A nanobody against a cupin type-2 domain-containing protein

How does a binder grip a surface where small nonpolar groups and aromatic rings lie among histidines and charged side chains? That was the problem posed by this site on a cupin type-2 domain-containing protein. Covering the nonpolar parts can pay, provided the polar groups nearby still find partners. The structures and effects described here all came from computation, with no experimental measurement.

The target sequence was: MEIRRLDRANLTPAYGILGERLQPWDALNAPFEGAWCVISGGGESTPHSHHEYEIFIAMAGRSTLVVDGTSHEFIAGDIVQLPPGCTHKVVNDHQEDFEYYGIWWDSDMSDAFLARHHKEKA

The starting nanobody, numbered sequentially and not by an antibody scheme, was: QVQLQESGGGLVQAGGSLRVSCAASGRTSSNYNIAWFRQAPGKEREFLAAMEWGPGREYGDSVRGRFTISRDYAKNSVDLQLDGLRPEDTAVYYCAAARLSSTPDRIENVDYWGQGTQVTVSS

Modelled complex:
């Protein structure tokens, strides 16, 4: 069992957000990738589209999630499912930081996880 | 500072396959997009594929459908599977760490290069 506490000083600018990847983290050994994401007040993420399945988990603050041009409220406590191929961005028109996790996966990550699992059982 | 080490190059017959691997190390290596380029003699470096920091992968037009980029979590590497190889794929293959602020397919956005691994495809 391992605990990681995210430190805002370790966040890196990426795609209009400040983020820290969950991986590399050997003990996690997960069939998904993820990152802790922060959008500063007045900021927004770069519009993004990809084949991976993804969820966002809102942790603190409030924002607007724009999916294929349609705006949705996205606030702390929400979990959002993003279909593969949709174009999305997160907009923080408020003063406080908006914090969320992104968790994403695809069939390649699932296959890699199963391969590791079969090897461990052998 | 980021160090990149390629492996897996070699000699292969036309129609064959190879897998090249990029091991990234250094304190900030996870803060980059990892990309693959190649350079044939007398030509400019050509973008092949990138594994983005977040979700997403990019492929150059010349290799779409033949080359596949992936992470190998056991080796902690970014790999490029080269399938359907042709003599014109003969080149030095370079791993690159590209800044997150822009597209990974541009040479001017690369902060670190590996030393390269030679791939030679015979007829």
């Amino acid at each position: 069992m391992e605990i990681r506490r995210l430190d805002r000083a370790n966040l890196t600018p990426a795609y209009g957000i400040l983020g820290e990847r969950l991986q590399p983290w050997d003990a996690l050994n997960a069939p998904f990738e993820g990152a802790w994401c922060v959008i500063s007040g007045g900021g927004e993420s770069t519009p993004h589209s990809h084949h991976e399945y993804e969820i966002f988990i809102a942790m603190a603050g409030r924002s607007t999630l724009v999916v294929d041009g349609t705006s949705h409220e996205f606030i702390a406590g929400d979990i959002v499912q993003l279909p593969p191929g949709c174009t999305h961005k997160v907009v923080n028109d408020h003063q406080e930081d908006f914090e969320y996790y992104g968790i994403w996966w695809d069939s390649d990550m699932s296959d890699a996880f199963l391969a590791r699992h079969h090897k461990e059982k052998a | 500072q980021v160090q990149l080490q390629e492996s897996g190059g070699g000699l292969v017959q036309a129609g064959g396959s190879l897998r090249v691997s990029c091991a990234a190390s250094g304190r900030t290596s996870s803060n980059y997009n990892i990309a693959w380029f190649r350079q044939a003699p007398g030509k400019e470096r050509e973008f092949l594929a990138a594994m983005e920091w977040g979700p997403g992968r990019e492929y150059g037009d010349s290799v779409r459908g033949r080359f596949t980029i992936s992470r190998d979590y056991a080796k902690n590497s970014v790999d490029l599977q080269l399938d359907g190889l042709r003599p014109e794929d003969t080149a030095v293959y370079y791993c690159a760490a590209a800044r997150l602020s822009s597209t990974p397919d541009r040479i001017e956005n690369v902060d670190y290069w590996g030393q390269g691994t030679q791939v030679t495809v015979s007829s």

At the start, the binder's CDR2 loop made much of the contact, with CDR1, CDR3 and the framework around it. Each new design was made from the best so far, the working design, and compared with it.

The first design, P55->Y in CDR2, scored far below the start. The proline had nestled against the target's H48, H50, E52 and W104, with a backbone hydrogen bond to H48. Tyrosine gave no reliable pose, perhaps because its long ring could not fit there.

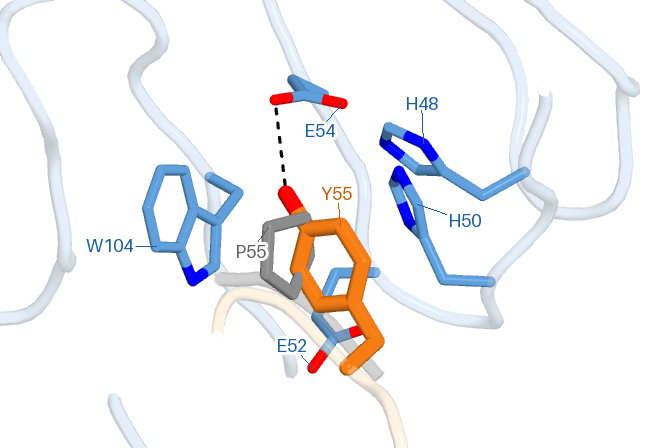
P55->Y near target H48, H50, E52 and W104, with the old side chain gray, the new one orange and the target's residues blue. Throughout, dashed lines are the polar contacts of just the one model drawn; the text counts only contacts that most of the models share.

With R57->P, also in CDR2, predicted affinity fell sharply. Arginine had rested on the target's H51 and formed a salt bridge with its D106. The variant could not be placed with confidence. Proline lacks both the reach and the charge, and it may also have bent the loop.

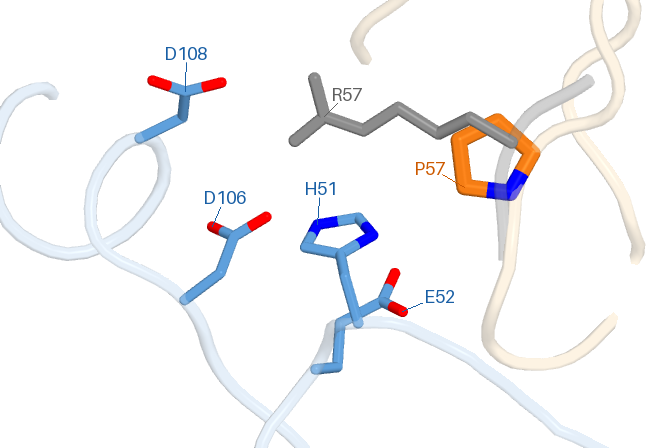
R57->P near target H51, E52, D106 and D108.

P55->V had a strongly negative predicted effect. No dependable pose replaced proline's fit against the target's H48, H50 and W104. Valine is nonpolar and of similar size, so those properties alone seemed insufficient.

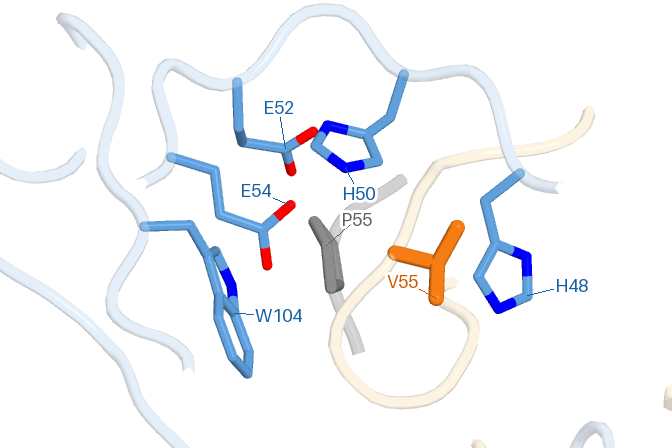
P55->V beside target H48, H50, E52 and W104.

N33->D, in CDR1, was expected to enhance affinity. Both asparagine and aspartate formed a hydrogen bond to the target's Y15, so the contacts did not explain the gain, although a carboxylate may accept a stronger bond from a tyrosine hydroxyl. This became the working design.

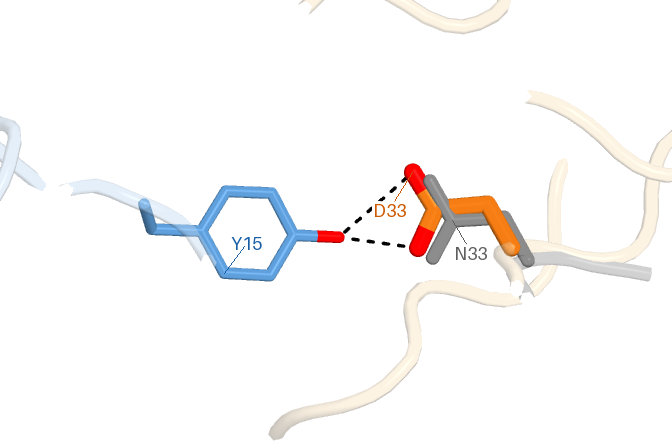
N33->D with target Y15.

P55->K scored far below the working design. Proline's compact ring gave way to a long, flexible, charged chain, and no trustworthy pose emerged. The target's nearby E52 might have offered a salt bridge, but that apparently could not make up for losing the proline.

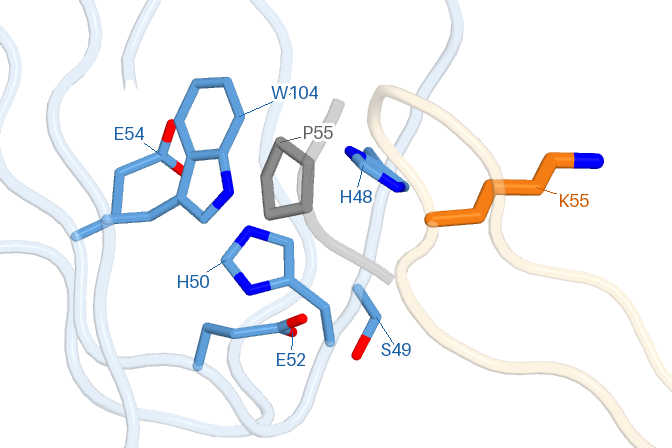
P55->K laid onto the earlier design's pose, near target H48, H50, E52 and W104.

P55->H was expected to reduce affinity greatly. Histidine can stack with rings like the target's H48 and H50, which proline had touched, yet the complex could not be modelled with confidence. An imidazole probably supplied neither proline's shape nor its backbone restraint.

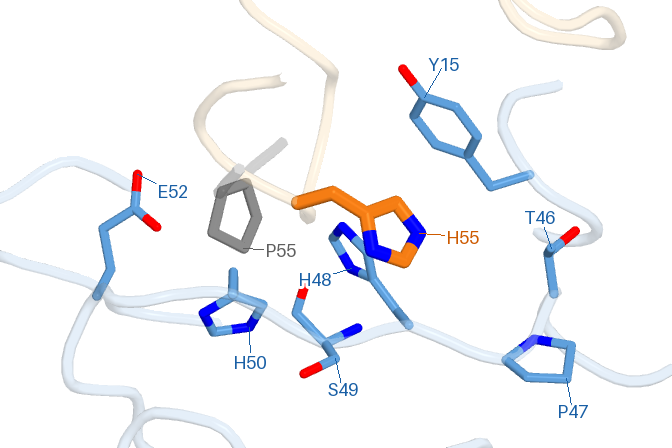
P55->H laid onto the earlier design's pose, near target Y15, H48, H50 and E52.

For G54->N, in CDR2, the predicted effect was negative. Glycine had only grazed the target's W104, whereas asparagine leaned on its H48. The binder's R57 gained a salt bridge to target E52, and framework Y73 reached target D108. However, the binder's own E52 lost its hydrogen bond to target H48, P55 left target E52, and N31 left target T12. Adding a side chain seemed to disturb the loop's seating.

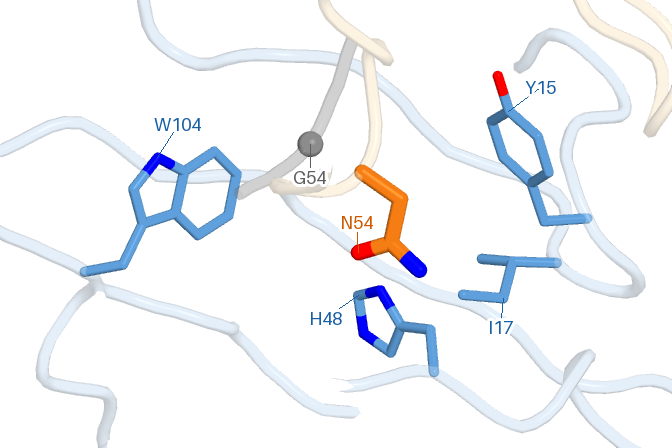
G54->N among target Y15, I17, H48 and W104.

With L100->P, in CDR3, predicted affinity rose substantially. Leucine had touched the target's A14, while proline lay against both A14 and Y15, and the binder's Y73 picked up target D108. The ring may have fitted this patch more closely while stiffening the loop. The working design now carried N33->D + L100->P.

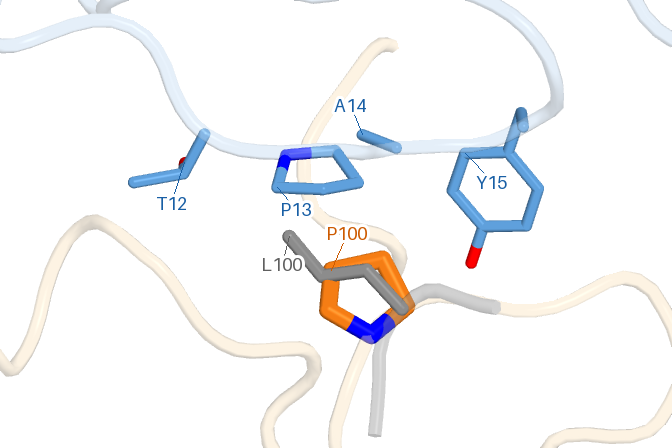
L100->P beside target T12, P13, A14 and Y15.

P55->L scored far below this working design. Leucine kept contact with the target's H50, E52 and W104, but lost both the packing and the backbone hydrogen bond to H48. The binder's E52 also lost its bond to target H48, G56 its backbone bond to target E52, and R57 its contact with target H51. New packing by D33 on target Y15 and Y73 on target E33 did not compensate. This suggested that proline held its neighbours in position too.

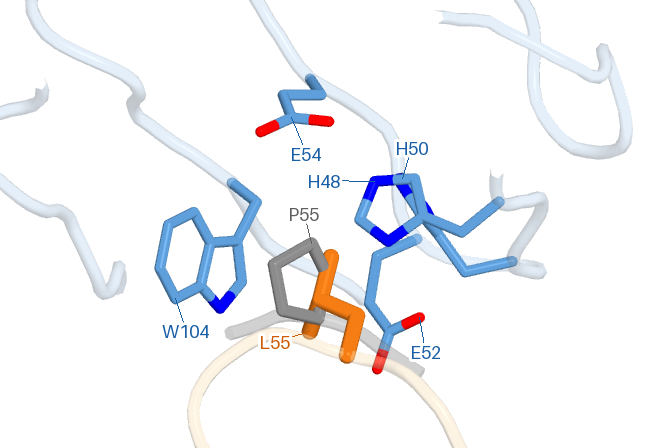
P55->L beside target H48, H50, E52 and W104.

The predicted effect of W53->Q, in CDR2, was strongly negative. Tryptophan had spread across the target's A14, I17, G19, E20, R21 and A35, with a backbone hydrogen bond to R21. Glutamine yielded no convincing pose, presumably because a slim polar chain could not cover what the broad indole had.

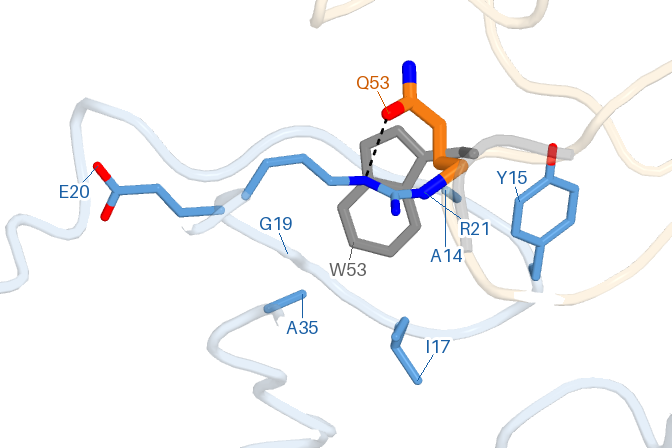
W53->Q near target A14, I17, G19, E20, R21 and A35.

P100->F was expected to reduce affinity by a wide margin. Phenylalanine made a backbone hydrogen bond to the target's Y15, and the binder's W53 gained contact with that tyrosine, but proline's packing on A14 and Y15 was gone. The larger ring apparently did not settle on this patch.

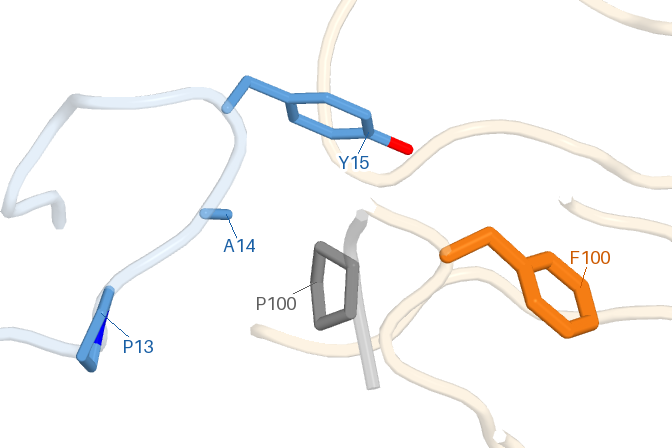
P100->F beside target P13, A14 and Y15.

N31->Y, in CDR1, left predicted affinity about the same. Tyrosine rested on the target's T12 just as asparagine had, so the extra ring seemed to add little. The working design kept N31.

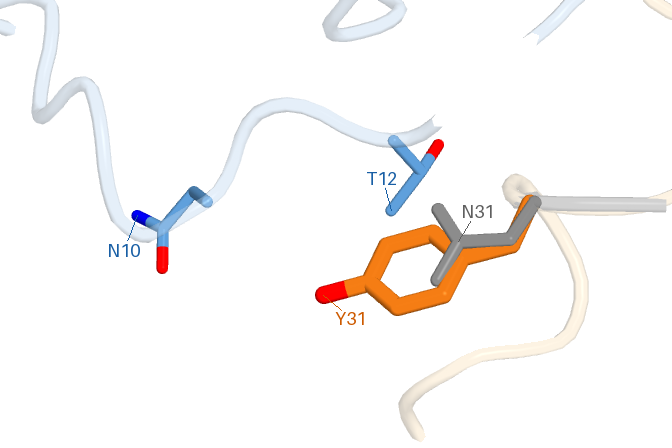
N31->Y near target N10 and T12.

With P100->I, predicted affinity dropped steeply. Isoleucine touched the target's A14 and Y15, as proline had, and the binder's Y73 added packing on target E33. The contacts therefore did not account for the loss, which pointed toward proline's exact shape or its hold on the backbone.

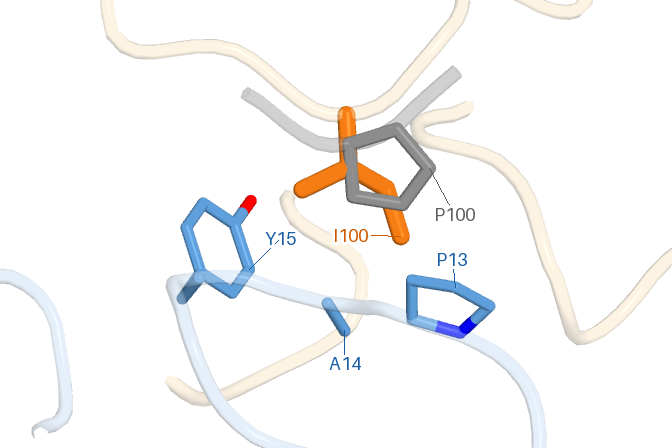
P100->I beside target P13, A14 and Y15.

S30->E, in CDR1, scored about level with the working design. Serine had touched the target's R21, while glutamate touched its P24 instead and formed no salt bridge with the arginine. One light contact seemed to replace another, and S30 stayed.

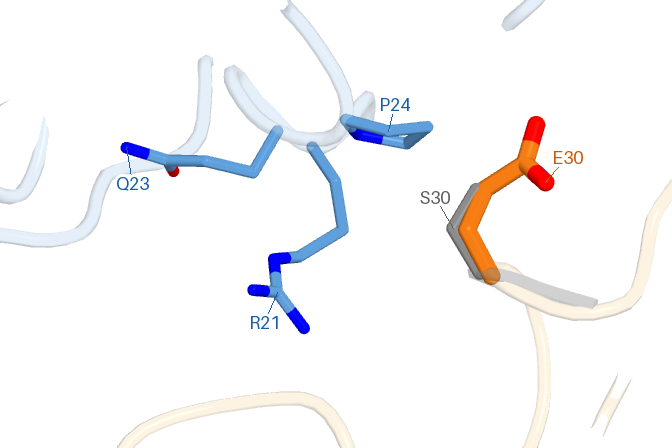
S30->E near target R21, Q23 and P24.

P55->D had a large negative predicted effect, and no credible pose was found. Where proline had packed among the target's H48, H50, E52 and W104, aspartate would bring a negative charge close to E52. Repulsion may have contributed, but neutral and positive replacements had also scored far lower, so losing proline was the likelier common cause.

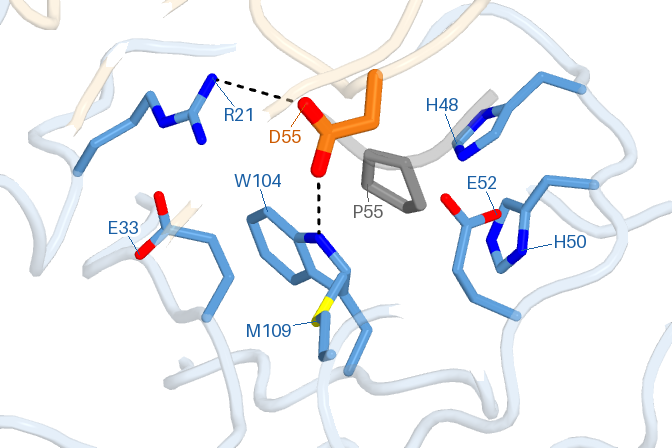
P55->D near target H48, H50, E52 and W104.

D33->W scored far below the working design. Tryptophan traded aspartate's hydrogen bond to the target's Y15 for packing on it. The binder's E52 and P100 both lost contact with that tyrosine, and Y73 left target D108, while S30 reached target P24 and P100 reached target T12. The bulky ring probably crowded its neighbours away from Y15.

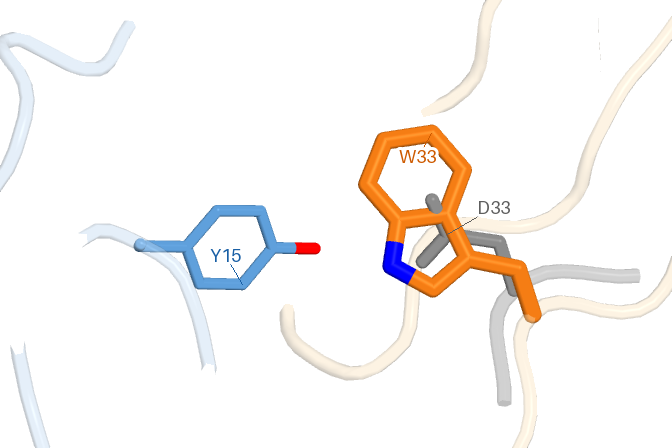
D33->W with target Y15.

For P100->N, predicted affinity fell a long way. Asparagine kept contact with the target's A14 but not Y15. The binder's E52 also left Y15, and Y73 shifted its packing from target D108 to E33. W53 gained contact with target Y15 and R57 a salt bridge to target D108, yet these apparently could not replace proline's fit.

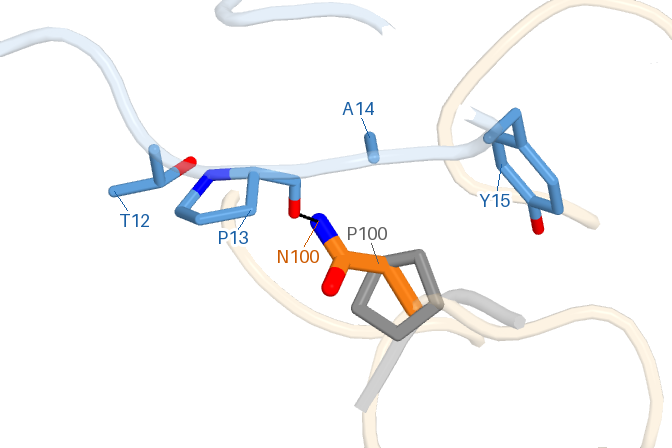
P100->N beside target T12, P13, A14 and Y15.

The best design overall was N33->D + L100->P. It scored far above the start, although its interface was predicted with only moderate confidence.

Its sequence was: QVQLQESGGGLVQAGGSLRVSCAASGRTSSNYDIAWFRQAPGKEREFLAAMEWGPGREYGDSVRGRFTISRDYAKNSVDLQLDGLRPEDTAVYYCAAARPSSTPDRIENVDYWGQGTQVTVSS

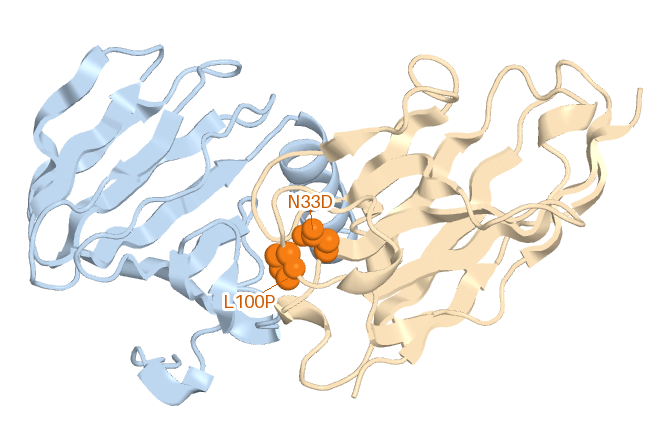
The whole final complex, with the target pale blue, the binder pale orange and the side chains that differ from the start as orange spheres.

So what did this target want? The predictions favored an intact CDR2: a broad tryptophan at binder position 53 over the target's strands, glycine at 54, proline at 55 against the target's histidines and W104, and arginine at 57 reaching target D106. Proline 55 outscored every replacement, whereas positions 53, 54 and 57 were each tested with just one. The binder's E52, bonded to target H48, and framework R71 and Y73, bonded to target E33, also took part but were never mutated.

Around the target's A14 and Y15, the predictions favored proline at binder position 100 and a small hydrogen-bond acceptor at 33, with aspartate ahead of asparagine. Positions 30 and 31 tolerated the mutations tried, without benefit. The things to avoid were bulk at 33, a side chain at 54, and giving up the tryptophan, the arginine or either proline, even for a residue that appeared to make the same contacts.